The target is thioredoxin from Anoxynatronum, a member of a family of small redox proteins. The binding site is made mostly of loops and a short stretch of helix, and it mixes hydrophobic and charged side chains.

Target sequence: MSLTEIHTMESLETVLQTEKRVLLYIGDADCAVCRSTKPRIQTMMKSYPLWAGVEASAQKTPDIAGQYLVFSIPAVLMFVEGKEIFRSARFLDFQQIQQVFQRQMMQEE

Starting design, an 80-residue minibinder: MVEFEVKRRPDRVIAKYDLEGGGFFLLRFDKETKYLSWGTVYDEAEVDGPFRPVGRIKVKDEKEFLKKAQKIIEAFLAQQ

This is the structural model for those sequences.
């Protein structure tokens, strides 16, 4: 439902090692676009409970965006088994994000 | 090869890339902390003002900063 806040690279790496499917949302509280896009991501994830959702602040933890070469917020990065399989930034592509969720659900057996 | 303006200050070095349509993609090297950080600002007055980074990495000196600034701007443009 809500995204788990991540404050360090170590915490993010632990989540990526322990959770098979991870969505990372990177944004900031004073980002107007983030205020509308984060709730949309949270709503979408209700239909995909096998996905762990985490968030990081670009201003508070810029090392995370640095590590993944994120240049614009909001950003969504999606990982399966610790490997980045998709990203969308600046103007989030909710249709492609939905398609990633659906394709990964079809691969669950 | 991308071109960018370099501005030098007592405490930092700035790489400024002009965006099509206005605004600037900035990289800032902090000489004390050795961080290279980046973000976008919308007018010239903000180039030296409070900077709100999107991301950052550590570099050891200005030479590495300028080399990585070239690569980071190229990666930024490739993602646009």
């Amino acid at each position: 439902m809500s995204l788990t806040e991540i404050h360090t690279m170590e915490s993010l790496e632990t989540v990526l090692q322990t959770e098979k499917r991870v969505l990372l949302y990177i944004g900031d509280a004073d980002c107007a676009v983030c205020r509308s896009t984060k709730p949309r991501i949270q709503t979408m994830m209700k239909s995909y409970p096998l996905w762990a959702g985490v968030e990081a602040s670009a201003q508070k933890t810029p090392d995370i965006a640095g590590q993944y070469l994120v240049f614009s917020i909001p950003a969504v990065l999606m990982f399966v088994e610790g490997k980045e399989i998709f990203r969308s930034a600046r103007f989030l592509d909710f249709q492609q994000i939905q398609q990633v969720f659906q394709r990964q659900m079809m691969q669950e057996e | 090869m991308v071109e960018f303006e370099v501005k030098r200050r007592p405490d930092r070095v700035i790489a400024k890339y002009d965006l099509e349509g206005g605004g600037f993609f900035l990289l800032r090297f902090d000489k004390e902390t050795k961080y290279l950080s980046w973000g976008t600002v919308y007018d010239e007055a903000e180039v030296d003002g409070p900077f709100r980074p999107v991301g950052r990495i550590k570099v050891k000196d200005e030479k590495e900063f300028l080399k990585k600034a070239q690569k980071i701007i190229e990666a930024f443009l490739a993602q646009q």

All structures and outcomes described here are computed predictions, with nothing measured in the laboratory.

In the starting model, binder residues from three strands and a helix gather around target F71, which sits in a loop. The binder's fifth strand also runs past target P62, D63 and G66, while the loop before that strand reaches target D30 and Q59.

## Round 1: F25W

The substitution F25W, in the binder's third strand, ranks lower than the starting design. F25 rests against target F71, whereas with tryptophan the complex cannot be modelled with confidence. The larger ring may crowd the space around F71, but there is no reliable structure to confirm this. F25 stays.

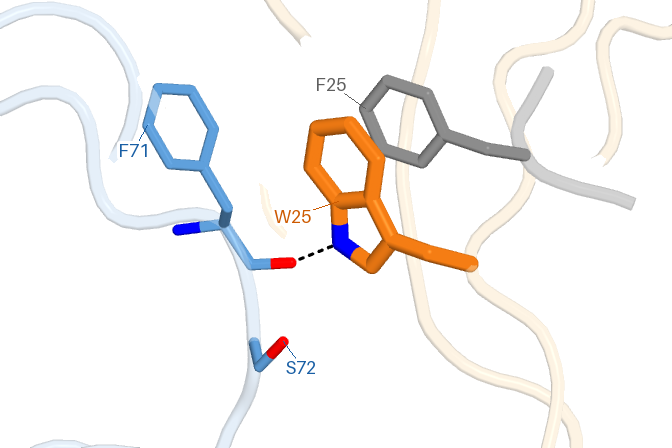
Binder substitution F25W is shown with the old side chain in gray, the new one in orange, and target F71 and S72 in blue. Throughout, dashed lines are the polar contacts of just the one model drawn; the text counts only contacts that most of the models share.

## Round 2: V54K

With V54K, in the binder's fifth strand, predicted affinity falls. Valine is another of the hydrophobic residues touching target F71, and the lysine variant has no dependable placement on the target. A likely reason is the cost of burying a charge among nonpolar groups, and valine is retained.

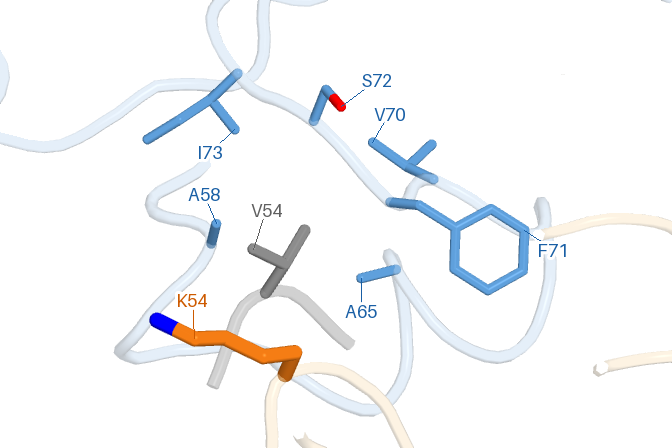
Binder substitution V54K is shown among target A58, A65 and V70 through I73.

## Round 3: W38F

W38F, in the binder's fourth strand, is computed to be unfavorable. The tryptophan lies against target G66, L69 and F71 and hydrogen-bonds to the backbone of target V70. Phenylalanine is smaller and has no ring NH to donate that bond. Either loss could matter, and the variant's position on the target is too uncertain to separate them. The starting design remains the best so far.

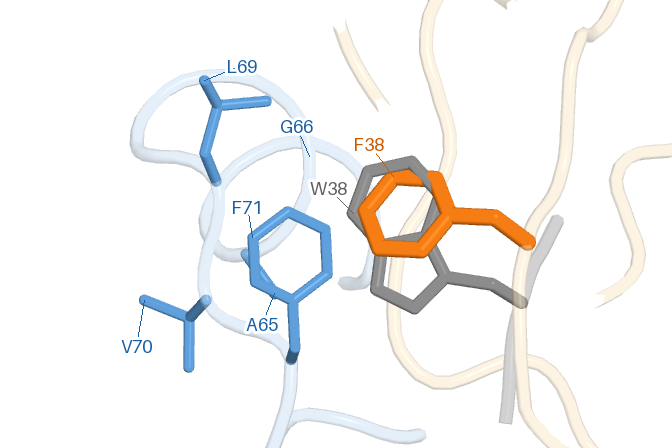
Binder substitution W38F appears beside target G66, L69, V70 and F71.

## Round 4: R52K

Predicted affinity rises with R52K, in the loop before the binder's fifth strand. Lysine keeps arginine's salt bridge to target D30 and its packing against target Q59, though not the hydrogen bond to Q59. Binder P53 now touches Q59 too, while binder W38 loses target L69. The slimmer side chain may let the loop settle better, although the contacts give no clear explanation. R52K is carried forward.

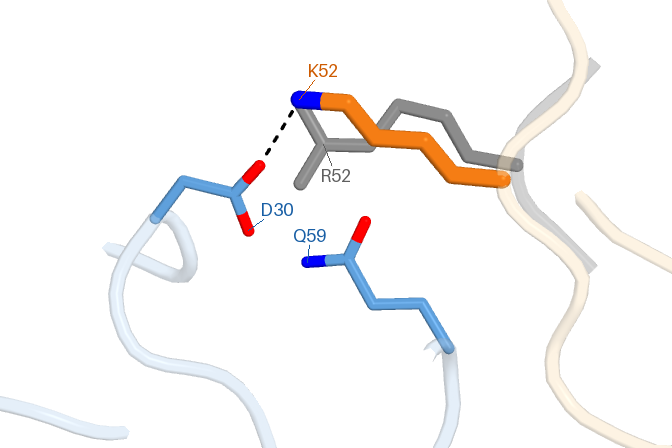
Binder substitution R52K is drawn with target D30 and Q59.

## Round 5: I57L

The I57L variant, altered in the fifth strand, is expected to be a weaker binder than the best design so far. Both isomers touch target G66. Elsewhere, binder W38 regains target L69, but binder P53 loses target Q59 and P62. Isoleucine branches at its beta carbon, a shape that suits strands, so it may hold this segment in better position. I57 stays.

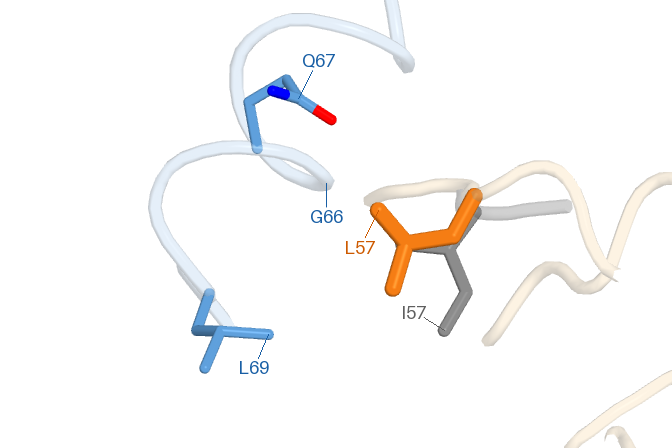
Binder substitution I57L is shown near target G66, Q67 and L69.

## Round 6: A75I

A75I, in the binder's helix, leaves predicted affinity essentially unchanged. Alanine already reaches target F71, and isoleucine touches the same residue without finding another partner. There appears to be room for the added bulk but little use for it, and the substitution is not kept.

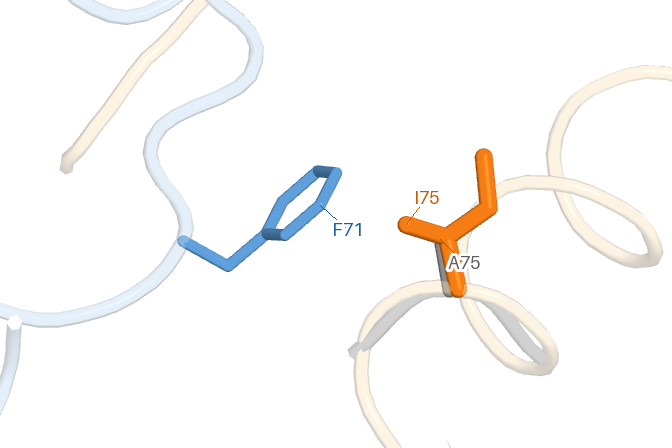
Binder substitution A75I appears next to target F71.

## Round 7: R56P

R56P, in the binder's fifth strand, ranks far lower. Arginine forms a salt bridge with target D63 and lies against P62 and D63, while its backbone hydrogen-bonds to that of P62. The proline variant yields no trustworthy arrangement of the complex. Proline lacks both the charge and a backbone NH, and it tends to distort strands, so it probably disrupts side-chain and backbone interactions together. R56 is retained.

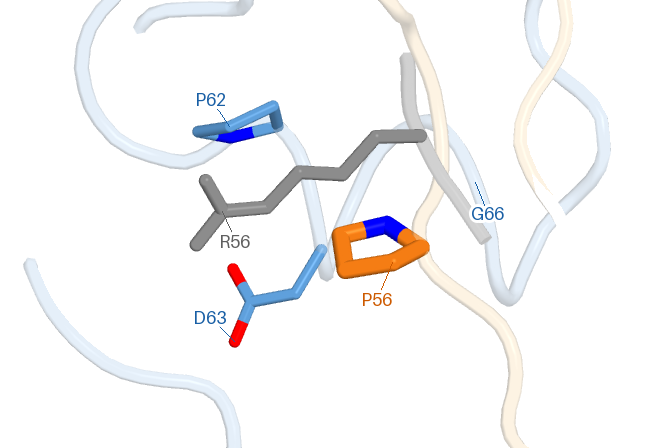
Binder substitution R56P is drawn with target P62, D63 and G66.

## Round 8: I72L

In the binder's helix, I72L is computed to be favorable. Leucine contacts target F71 just as isoleucine does, and binder Q79 recovers a hydrogen bond to the backbone of target L69 that is also seen in the starting model. Leucine generally suits helices better, so a small adjustment of the helix is a possible cause. I72L joins R52K in the best design so far.

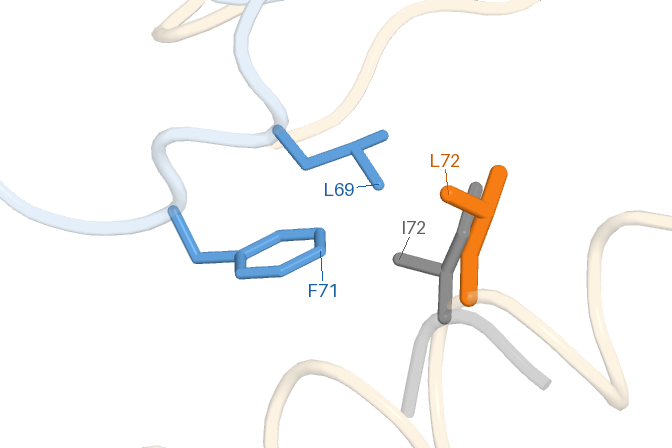
Binder substitution I72L is shown beside target L69 and F71.

## Round 9: T40D

T40D, in the loop after the fourth strand, is expected to give a stronger binder. Threonine has no consistent contact with the target. Aspartate touches and hydrogen-bonds to target S72, hydrogen-bonds to the backbone of target I73, and forms a salt bridge with target R90.

A carboxylate is well suited to a spot that offers hydrogen-bond donors beside a positive charge. These gains plausibly outweigh the loss of packing between binder K52 and target Q59, and T40D is carried forward.

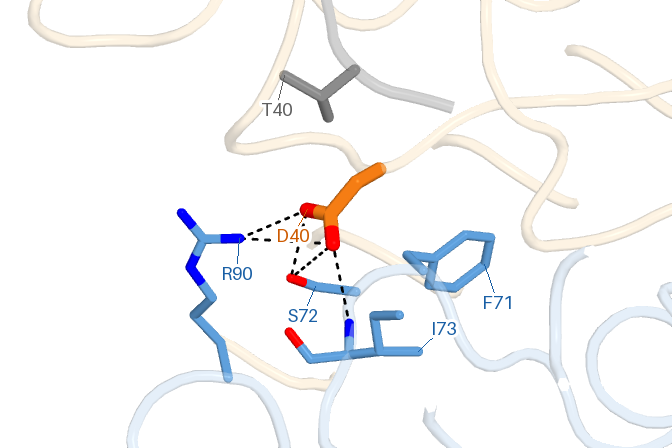
Binder substitution T40D appears with target F71, S72, I73 and R90.

## Round 10: V54L

V54L, in the binder's fifth strand, ranks about level with the best design so far. Where valine touches target F71, leucine also reaches A58, S72 and I73. Binder K52 regains target Q59, but binder P53 loses Q59 and P62, so the changes may cancel. Taken with V54K, this suggests that the position accepts extra size more readily than charge. V54 stays.

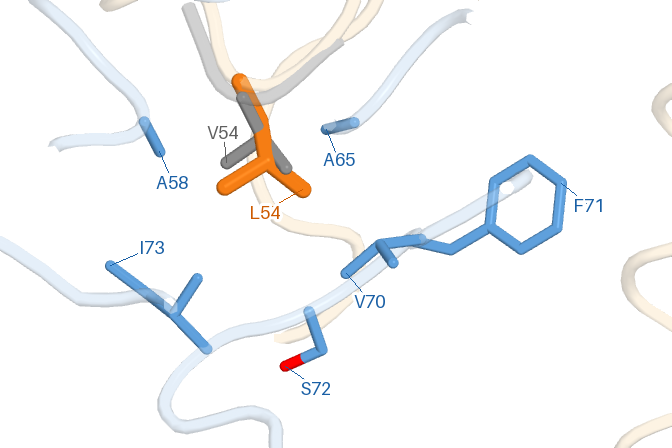
Binder substitution V54L is shown among target A58, F71, S72 and I73.

## Round 11: P53V

The design ranks higher with P53V, in the loop leading into the binder's fifth strand. Valine preserves proline's contacts with target Q59 and P62, and the neighboring binder K52 gains packing against target D30 and Q59. Removing proline's ring may free the backbone to bring the lysine closer, so the benefit could be indirect. P53V is kept alongside T40D, R52K and I72L.

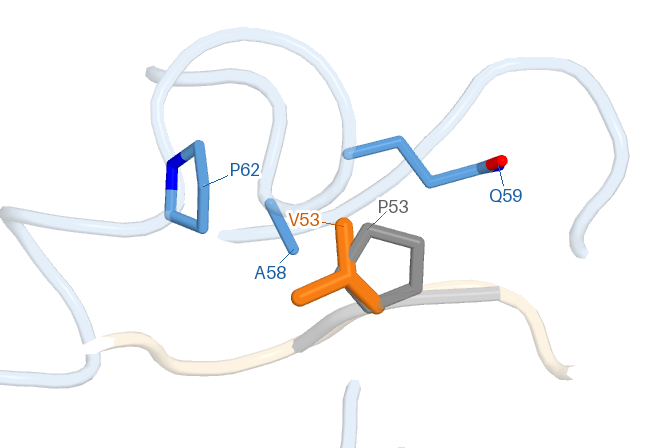
Binder substitution P53V is drawn near target A58, Q59 and P62.

## Round 12: L72I

Predicted affinity holds about steady with L72I, which restores the original residue in the binder's helix. Either side chain meets target F71. Binder W38 gains target L69, while binder V41 and A75 lose F71. Leucine's advantage in round 8 is therefore not repeated, and it may depend on the surrounding sequence or partly reflect variation between predictions. L72 remains.

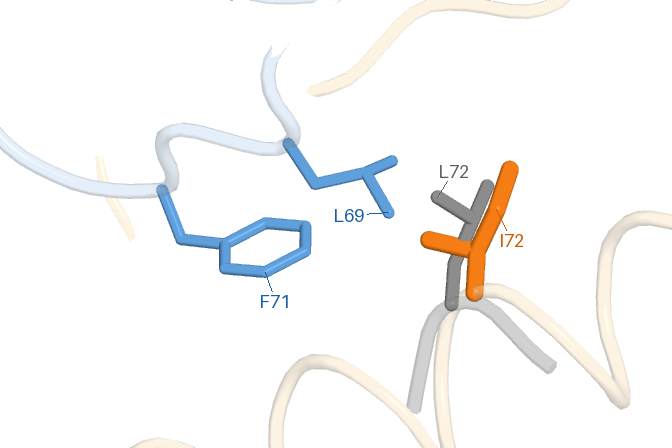
Binder substitution L72I appears beside target L69 and F71.

## Round 13: D43E

D43E, in the binder loop that carries D40, is computed to be neutral. Aspartate and glutamate each form a salt bridge with target R90, and no other contact changes. The loop and the long arginine side chain can presumably absorb the difference in reach. The design keeps D43.

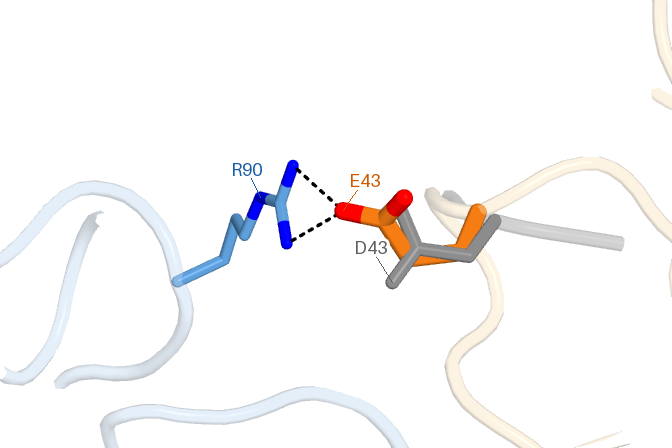
Binder substitution D43E is shown with target R90.

## Round 14: K52G

Predicted affinity falls when K52G removes the side chain from this binder loop position. Lysine lies against target D30 and Q59 and pairs with the charge of D30, whereas glycine only grazes Q59. Binder V53 loses Q59 as well. Since arginine and lysine both make the salt bridge, its loss is a likely cause, perhaps along with a floppier loop. K52 is retained.

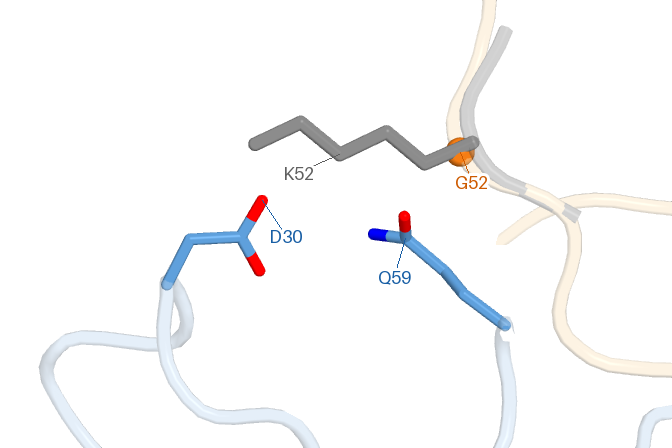
Binder substitution K52G is drawn beside target D30 and Q59.

## Round 15: D40N

D40N, which puts a neutral amide in place of the binder loop's carboxylate, is computed to be unfavorable. Asparagine still hydrogen-bonds to target S72, but it bonds to the backbone of target F71 instead of I73 and makes no salt bridge with R90.

Nearby, binder V41 loses its backbone hydrogen bond and packing with F71, and binder Y42 loses S72, although binder V54 picks up contact with F71. The two side chains are almost the same size, which suggests that aspartate's charge and acceptor oxygens anchor the loop. D40 stays.

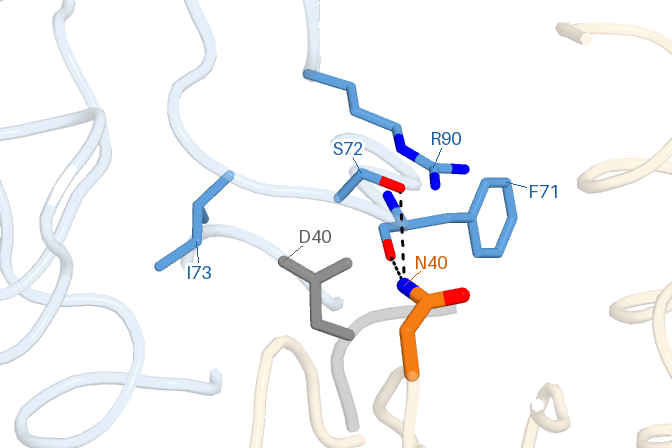
Binder substitution D40N appears among target F71, S72, I73 and R90.

## Round 16: G55I

With G55I in the fifth strand, the design is expected to be a much weaker binder. Glycine only brushes target P62, A65 and G66. Isoleucine presses against A65, but the salt bridges from binder D43 to target R90 and from binder K52 to target D30 disappear, as does K52's packing against D30. A bulky side chain so near the target's helix probably acts as a wedge that shifts the binder. G55 is retained.

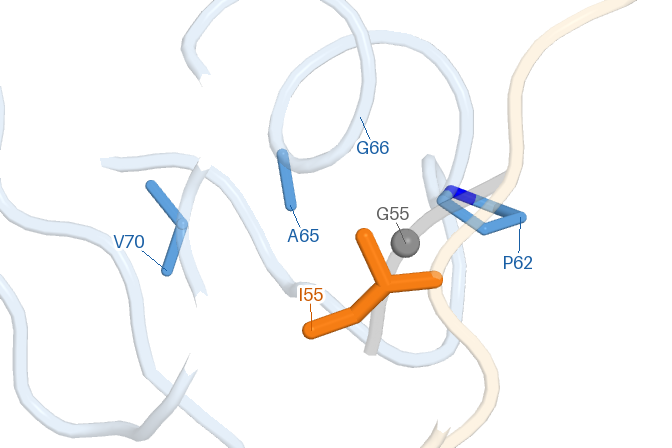
Binder substitution G55I is shown with target P62, A65, G66 and V70.

## The final design

The best design overall is the one from round 11, which carries T40D, R52K, P53V and I72L. It ranks far higher than the starting design, and its interface is predicted with confidence.

Final sequence: MVEFEVKRRPDRVIAKYDLEGGGFFLLRFDKETKYLSWGDVYDEAEVDGPFKVVGRIKVKDEKEFLKKAQKLIEAFLAQQ

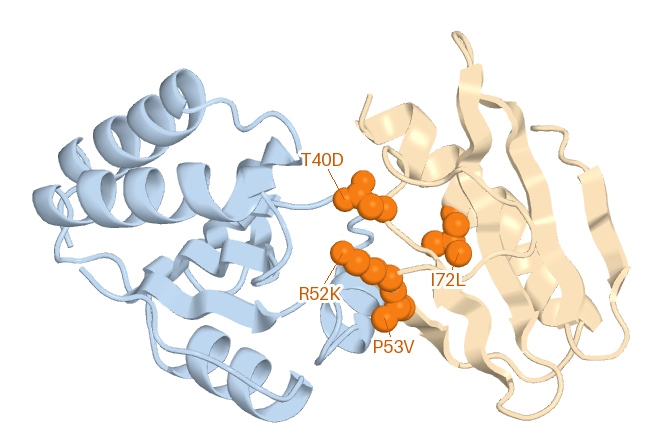
The whole final complex is shown with the target in pale blue, the binder in pale orange, and the side chains that differ from the start as orange spheres.

## What this target wants from a binder

The predictions favor a hydrophobic enclosure for target F71, built from binder F25, W38, V41, L72, A75 and F76, with Q79 alongside. Phenylalanine is preferred at binder position 25 and tryptophan at 38, where it also bonds to the target's backbone. Modest hydrophobic changes at 54, 72 and 75 can be tolerated.

Around this core, the predictions favor complementary charges and hydrogen bonds. Aspartate at binder position 40 engages target S72, I73 and R90, and either acidic residue at 43 can pair with R90. Lysine at binder position 52 pairs with target D30, with valine preferred to proline beside it at 53. Binder R56 supplies a salt bridge to target D63 and a backbone bond to P62, and isoleucine is preferred to leucine at 57, against target G66.

The changes to avoid most, by these predictions, are proline at binder position 56 and bulk in place of G55. They also disfavor lysine at 54 and removing the charged side chain at 40 or 52. A new contact is best judged together with what it displaces elsewhere in the interface.